A tryptophan on a β-strand marks this site on RsfS, the ribosomal silencing factor of Actinomycetota. Around it, strands, helices and loops present a mixture of nonpolar and charged side chains to an antibody Fv. Every structure and outcome described here is computed, and none rests on a binding measurement.

Target sequence: MKSQWIELALQAINDKLGEETSVVDVGDVIGITDHFVITCGRNTRQVRAIVEEIEDAIKKGTGPSPRRIEGLTDFKWVLMDYGDFVVHVFDLKEHEHYQLDKLWSDAPTEKIV

Starting Fv: VH: QVQLQESGPGLVKPSETLSLTCTVSGFSIGLLFWHWVRQAPGKGLEWLGVIFGNRLPSYNTPFTSRLTISVDTSKNQFSLKLSSVTAADTAVYYCARLDSIGLDHWGQGTLVTVSS VL: EIVLTQSPDFQSVTPKEKVTITCRASQSVDDYLHWYQQKPDQSPKLLIKHATTLQSGIPSRFSGSGSGTDFTLTINSLEAEDAATYYCQQSYNFQFTFGQGTKLEIK

Predicted structure:
Amino acid sequence: MKSQWIELALQAINDKLGEETSVVDVGDVIGITDHFVITCGRNTRQVRAIVEEIEDAIKKGTGPSPRRIEGLTDFKWVLMDYGDFVVHVFDLKEHEHYQLDKLWSDAPTEKIV
Amino acid sequence: QVQLQESGPGLVKPSETLSLTCTVSGFSIGLLFWHWVRQAPGKGLEWLGVIFGNRLPSYNTPFTSRLTISVDTSKNQFSLKLSSVTAADTAVYYCARLDSIGLDHWGQGTLVTVSS
Amino acid sequence: EIVLTQSPDFQSVTPKEKVTITCRASQSVDDYLHWYQQKPDQSPKLLIKHATTLQSGIPSRFSGSGSGTDFTLTINSLEAEDAATYYCQQSYNFQFTFGQGTKLEIK
């Protein structure tokens, strides 16, 4: 079952034209979080825009603040830890480099179009 | 703050298995990449391997037959086992975190001596 | 295996001088090249990431340049506390490698 805040995150990603978006059910594998939300911006400026919109959308929806955000110095790979789910926002180059969604290819995955 | 701490025996006999644990505080171990690196006395840094959460470890090629890296998410720890050790495996062993781009957090290191 | 070759292996330097350390990769690593400082009996410390980006908390006298195969770490006005061994490291693939190290001493 997805957190209600994931839907707000997905809308924010869509509003900022995030690409290659997927939701990976990692709860049975990792045990410390339930979902990864993975998305991509074409450049570091768009990554920043996506990150800011996610945080703003969840805050406006009266949701939590992230427990931790990593990657704010260069916006090449930003990790937003909400506890029950974790958002990964990559620029295009880092997305192709790390291919996080392929590391979890055996986990249930919803690709967002 | 994120902190990493290596623990394990400081002395291992030849042909036995070297076993170390890295305990992580301040960050959930299942979320990023975790590495083992070693340094023989007076020598440079040598990368041993990496693991992401409980998935797909990658090992430095010469170690693939002897090295196992594993994760225990319930204890927020990851571990190193190196089998069939010789004196050449005497080194300071470090655990480290890959934060998006670089190895930004390191443990203090622990010396393991392989001796009869 | 991507081999990283540093130059020089050792350098004795005068305070306030500019110091340049090079790292050459055996094949292109794009900008996935990072620099670390290691003082005696301490863990390595990340200085520069992605060839040019200064890590938070690192003094601005440190800078990095290069891409592909040729990379440079520069210390623009050496201070006594900069005496250490410096390593480059590539993360272009998940067979990470380090350079052999460059030891700097103060004259």

Antibody residues are marked HC (heavy chain) or LC (light chain), and unmarked residues, such as that tryptophan, Trp77, belong to the target. Numbering is sequential along each chain. Each design is made from and compared with the incumbent, the best design so far, beginning with the starting Fv.

## Design 1: HC 52 and 101

With HC Phe52→Tyr + HC Ile101→Ser, predicted affinity increases, and both mutations are carried forward. In CDR-H2, the ring stays against Leu100 and Trp104 while trading Phe36 for Leu103. In CDR-H3, packing against Lys76 gives way to a hydrogen bond with Asp74. Hydroxyl groups may suit these surroundings, but neither mutation can be credited alone.

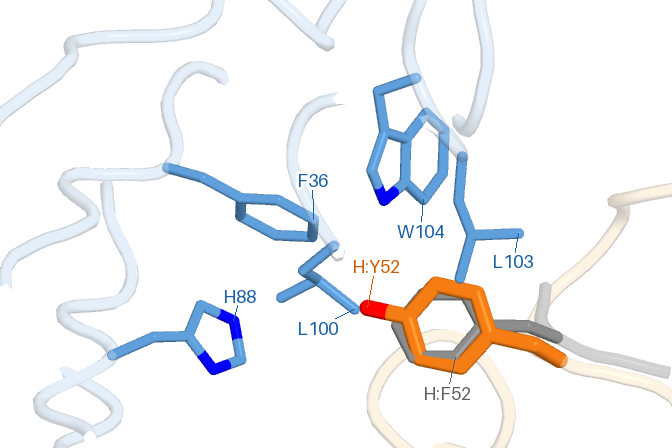
HC Phe52→Tyr, with the old side chain gray, the new one orange, and target residues Phe36, His88, Leu100, Leu103 and Trp104 blue. Only one of the repeated predictions is pictured each time, with dashes for its possible hydrogen bonds; only those that persist from model to model count as bonds in the text.

## Design 2: HC 26 and 55

HC Gly26→Gln + HC Arg55→Tyr is expected to give a weaker binder, so the incumbent stays. The backbone hydrogen bond from HC 26, in CDR-H1, to Arg68 survives. In CDR-H2, tyrosine adds contacts with Val29 and Leu103 and a hydrogen bond to Trp104, but forfeits arginine's salt bridge to Asp106. That charge pair may be worth more than the added packing.

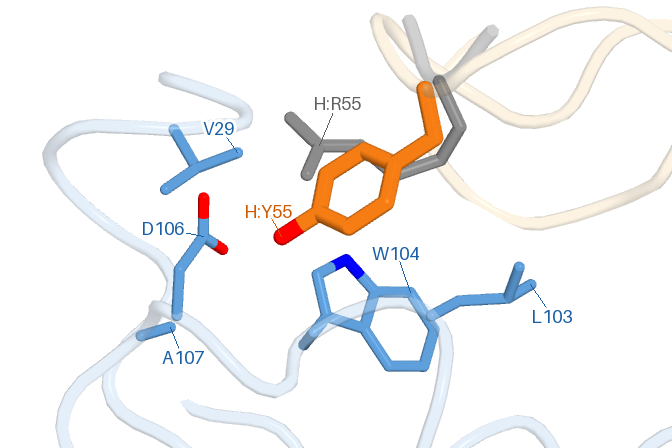
HC Arg55→Tyr beside target Val29, Leu103, Trp104 and Asp106.

## Design 3: HC 97 and LC 31

Predicted affinity is far lower for HC Arg97→Lys + LC Asp31→Trp, and the pair is dropped. Lysine preserves the CDR-H3 salt bridge to Glu70. In CDR-L1, tryptophan rests against Lys93, where aspartate pairs with both Lys76 and Lys93. The cost could lie in those lost bridges, the indole's bulk or lysine's different hydrogen-bonding geometry.

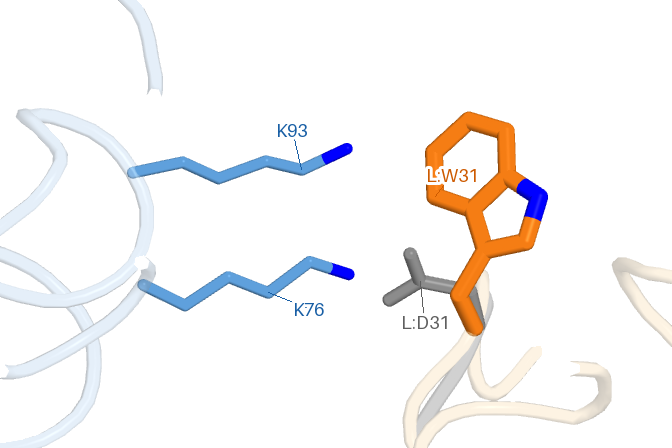
LC Asp31→Trp with target Lys76 and Lys93.

## Design 4: HC 33 and 55

HC Phe33→Gly + HC Arg55→Leu is predicted to be strongly deleterious and is discarded. The complex cannot be modelled reliably, so the new contacts are unknown. In the incumbent, HC Phe33 of CDR-H1 lies against Trp77, Tyr98 and Leu103, while HC Arg55 engages Trp104 and Asp106. Removing both ring and charge plausibly leaves too little to hold the pose.

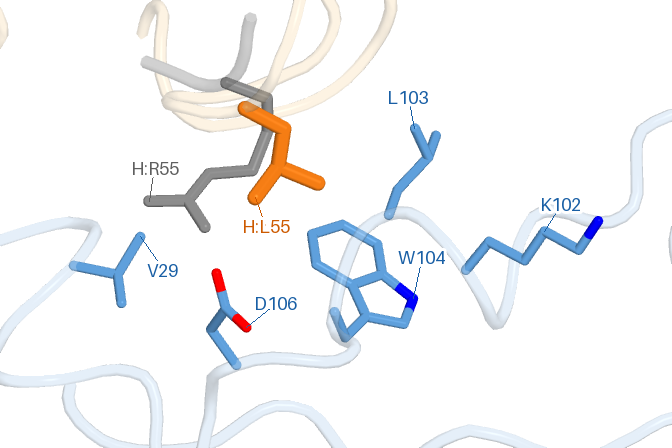
HC Arg55→Leu with target Val29, Leu103, Trp104 and Asp106.

## Design 5: HC 97

The modelled interaction gets much weaker with HC Arg97→Tyr, and the incumbent stands. No dependable binding geometry emerges. A neutral phenol cannot reproduce arginine's salt bridge to Glu70, which suggests that this pairing helps anchor CDR-H3, although the ring may also fit poorly.

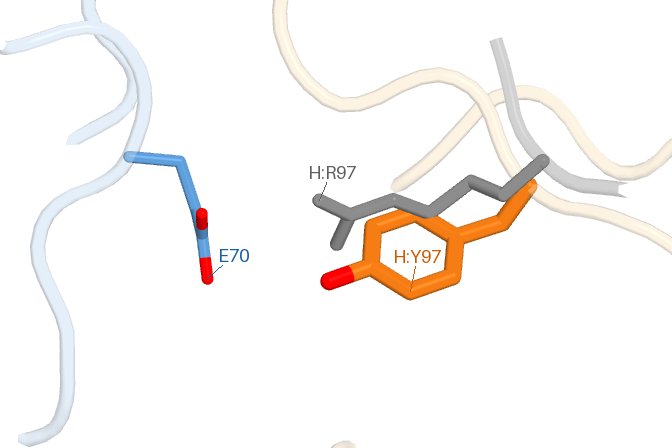
HC Arg97→Tyr and target Glu70.

## Design 6: HC 99

The modelled interaction gets much stronger with HC Asp99→Phe, which becomes the incumbent. This CDR-H3 aspartate makes a backbone hydrogen bond to Tyr98, but holds its negative charge near Glu70. Phenylalanine instead lies across Glu70, Gly71, Trp77 and Leu79. Elsewhere, HC Tyr52 gains a hydrogen bond to Trp104, as does HC Ser100 to Glu94. The likely benefit is relief of repulsion together with burial of nonpolar surface.

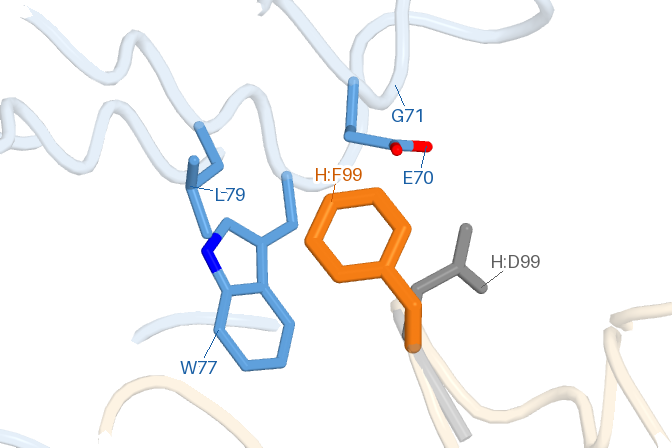
HC Asp99→Phe among target Glu70, Gly71, Trp77 and Leu79.

## Design 7: HC 98

HC Leu98→Glu is predicted to be beneficial and is kept. Like leucine, the CDR-H3 glutamate packs against Tyr98, and it adds a hydrogen bond to that residue, while HC Ser101 loses one. Tyrosine offers both a ring and a hydroxyl, so a partner with methylene groups and a polar tip may complement it more fully.

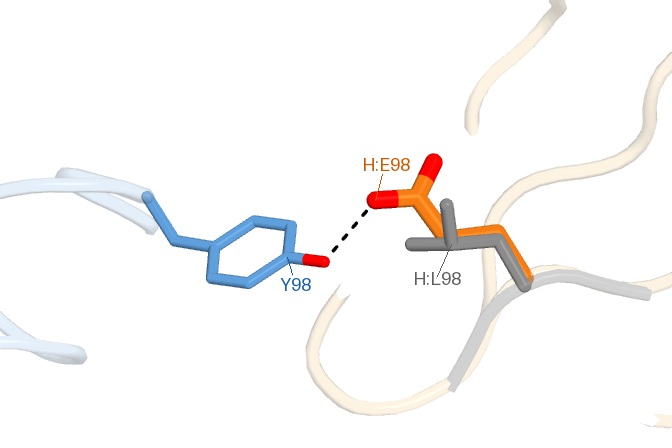
HC Leu98→Glu beside target Tyr98.

## Design 8: HC 30 and 99

HC Gly30→Leu + HC Phe99→Leu leaves predicted affinity about the same, and neither is retained. In CDR-H1, leucine settles against Ile30 and Ile32, which glycine only grazes. HC Leu99 keeps Glu70 and Trp77 but no longer reaches Gly71 or Leu79. A gain may offset a loss, or both changes may matter little.

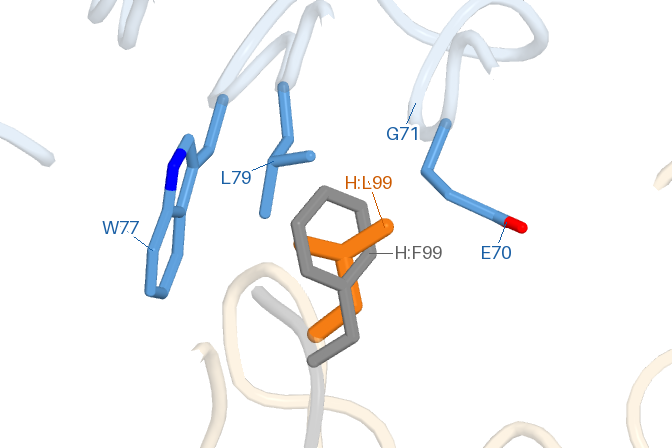
HC Phe99→Leu with target Glu70, Gly71, Trp77 and Leu79.

## Design 9: HC 53 and LC 94

The Fv with HC Gly53→Asn + LC Phe94→Arg is expected to be a stronger binder and takes over as incumbent. Neither original residue makes a persistent target contact. The CDR-H2 asparagine now meets Val29 and Trp104, whereas the CDR-L3 arginine merely brushes Leu103. Framework residue HC Thr73 also picks up Ile30, and HC Phe33 loses Trp77. Fuller packing near Trp104 is a possible cause, but the mutations are not tested separately.

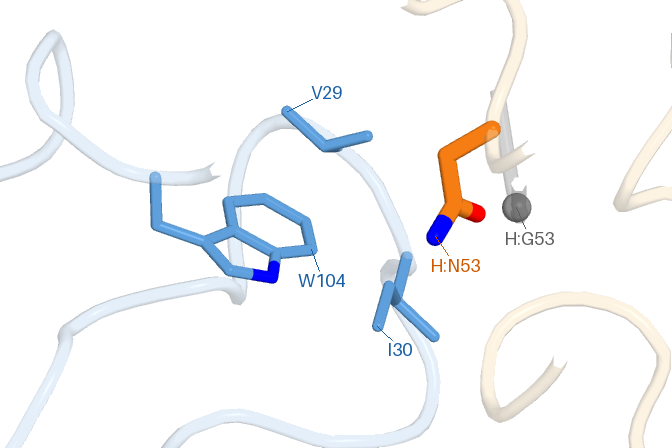
HC Gly53→Asn near target Val29, Ile30 and Trp104.

## Design 10: LC 31

LC Asp31→Gly is predicted to be neutral, and the incumbent is unchanged. The salt bridge to Lys93 disappears with nothing in its place. It seems dispensable here, perhaps because neighbouring LC Asp30 pairs with the same lysine.

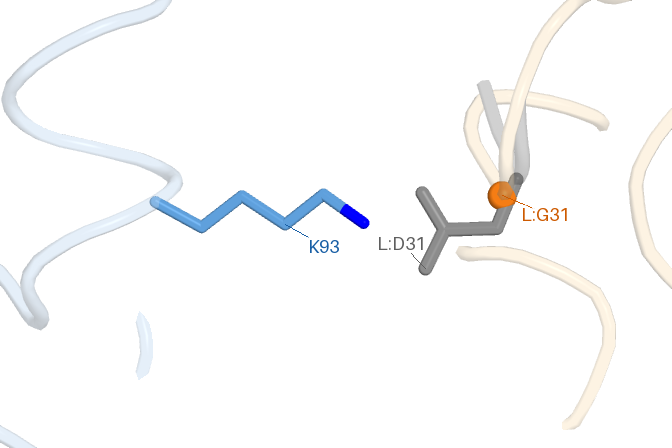
LC Asp31→Gly and target Lys93.

## Design 11: HC 30

Predicted affinity hardly moves with HC Gly30→Val, which is set aside. Glycine skims Ile30 and Phe36, while valine makes firmer contact with Ile30. However, HC Thr73 loses Ile30 and HC Asn53 loses Val29, so packing appears to be redistributed without net gain.

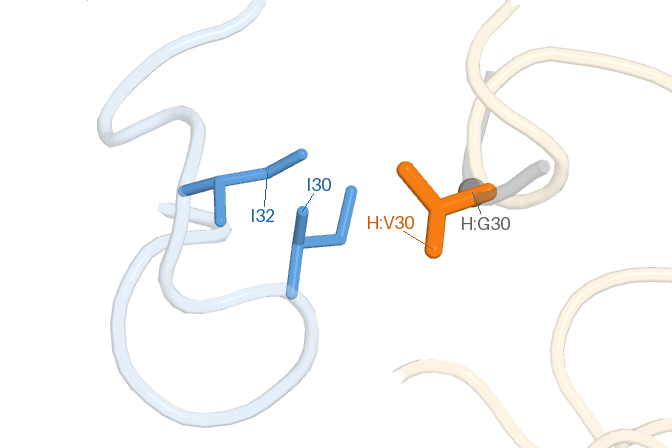
HC Gly30→Val beside target Ile30 and Ile32.

## Design 12: HC 33 and 100

With HC Phe33→Tyr + HC Ser100→Trp, predicted affinity decreases sharply, and the incumbent remains. The ring at HC 33 keeps Tyr98 but loses Leu103. In CDR-H3, tryptophan still hydrogen-bonds to Glu94, but exchanges serine's contact with Trp77 for Asp74, Lys76 and Glu94. Nearby, HC Glu98 stops packing against Tyr98, and HC Ser101 loses its bond to Glu94. Either enlarged side chain could be disturbing a close fit.

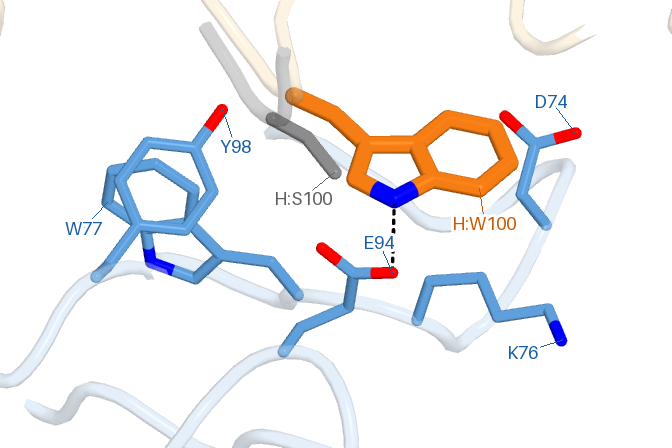
HC Ser100→Trp among target Asp74, Lys76, Trp77, Glu94 and Tyr98.

## Design 13: HC 53 and 97

HC Asn53→Val + HC Arg97→His lowers predicted affinity and is not adopted. Valine retains Trp104 but not Val29. Histidine, shorter than arginine and mostly uncharged, gives up the Glu70 salt bridge and finds no lasting partner. This fits an anchoring role for arginine, though valine may share the cost.

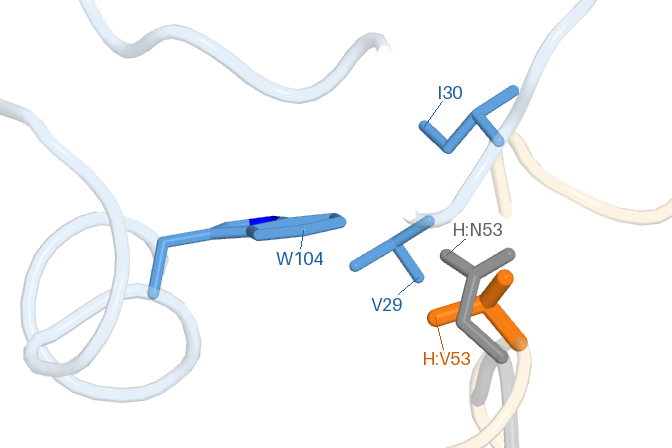
HC Asn53→Val with target Val29, Ile30 and Trp104.

## Design 14: HC 99

The modelled interaction is about as strong with HC Phe99→Tyr, so phenylalanine stays. Tyrosine covers the same Glu70, Gly71, Trp77 and Leu79 and adds hydrogen bonding to their backbone. Those bonds may only repay the cost of stripping water from the hydroxyl.

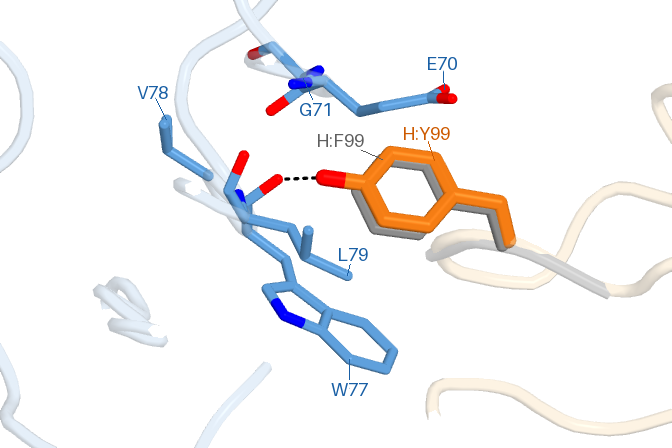
HC Phe99→Tyr among target Glu70, Gly71, Trp77, Val78 and Leu79.

## Design 15: HC 28

HC Ser28→Pro has essentially no effect on predicted affinity and is left behind. Serine in CDR-H1 scarcely reaches Ile32, whereas proline sits against Ile32 and Arg68. The backbone hydrogen bond from HC Gly26 to Arg68 is lost, along with some packing at Val29 and Ile30, so the changes may cancel.

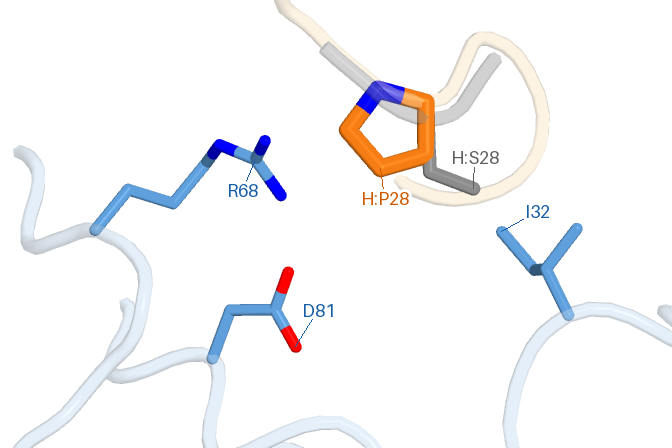
HC Ser28→Pro near target Ile32, Arg68 and Asp81.

## Design 16: HC 101

HC Ser101→Asn is expected to bind about as well as the incumbent, which holds its place. Asparagine preserves the hydrogen bonds to Glu94 and Tyr98, adds one to His97 and leans on Tyr98. The contacts do not explain why these additions bring no gain.

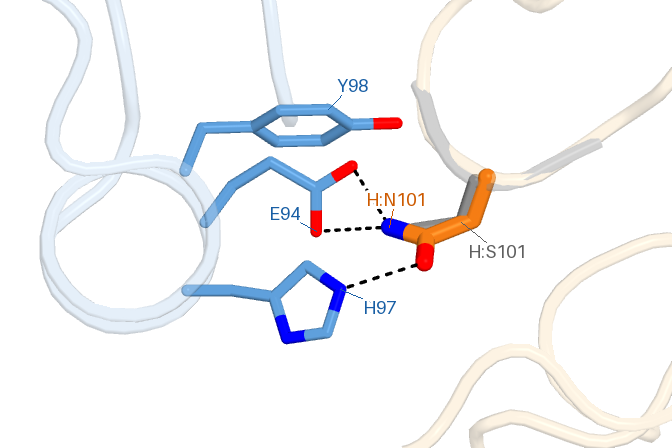
HC Ser101→Asn with target Glu94, His97 and Tyr98.

## What RsfS asks of a binder

Design 9 is the best overall, with far higher predicted affinity than the starting Fv. It carries HC Phe52→Tyr + HC Gly53→Asn + HC Leu98→Glu + HC Asp99→Phe + HC Ile101→Ser + LC Phe94→Arg.

Final Fv: VH: QVQLQESGPGLVKPSETLSLTCTVSGFSIGLLFWHWVRQAPGKGLEWLGVIYNNRLPSYNTPFTSRLTISVDTSKNQFSLKLSSVTAADTAVYYCAREFSSGLDHWGQGTLVTVSS VL: EIVLTQSPDFQSVTPKEKVTITCRASQSVDDYLHWYQQKPDQSPKLLIKHATTLQSGIPSRFSGSGSGTDFTLTINSLEAEDAATYYCQQSYNRQFTFGQGTKLEIK

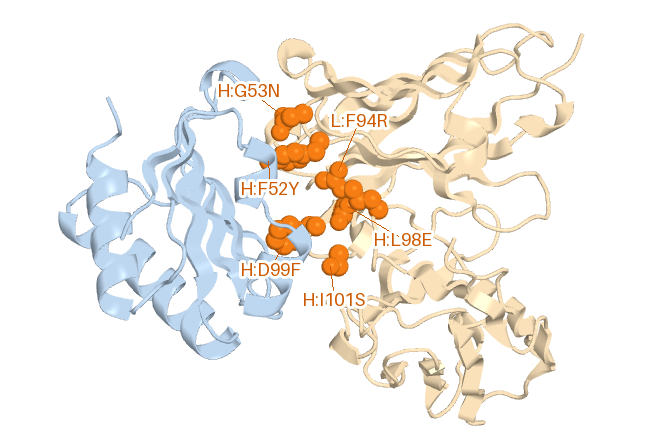
The final complex, with the target pale blue, the binder pale orange and side chains that differ from the start as orange spheres.

The predictions favor an interface centred on CDR-H3: arginine at HC 97 to pair with Glu70, glutamate at HC 98 to engage Tyr98, and an uncharged, largely hydrophobic side chain at HC 99 against Trp77. Phenylalanine and tyrosine serve about equally there, and leucine may suffice.

On the less direct evidence of paired mutations, they favor phenylalanine at HC 33, serine at HC 100, a small polar residue at HC 101, and HC Tyr52, HC Asn53 and HC Arg55 around Trp104 and Asp106. LC Arg94 accompanies a gain but has no clear role.

The models argue against aspartate at HC 99 and replacement of HC Arg97, and more tentatively against losing the charge at HC 55 or placing tryptophan at HC 100 or LC 31. Extra packing at HC 28 or 30 and extra hydrogen bonds at HC 99 or 101 leave predicted affinity about level, so a new contact is not in itself an improvement.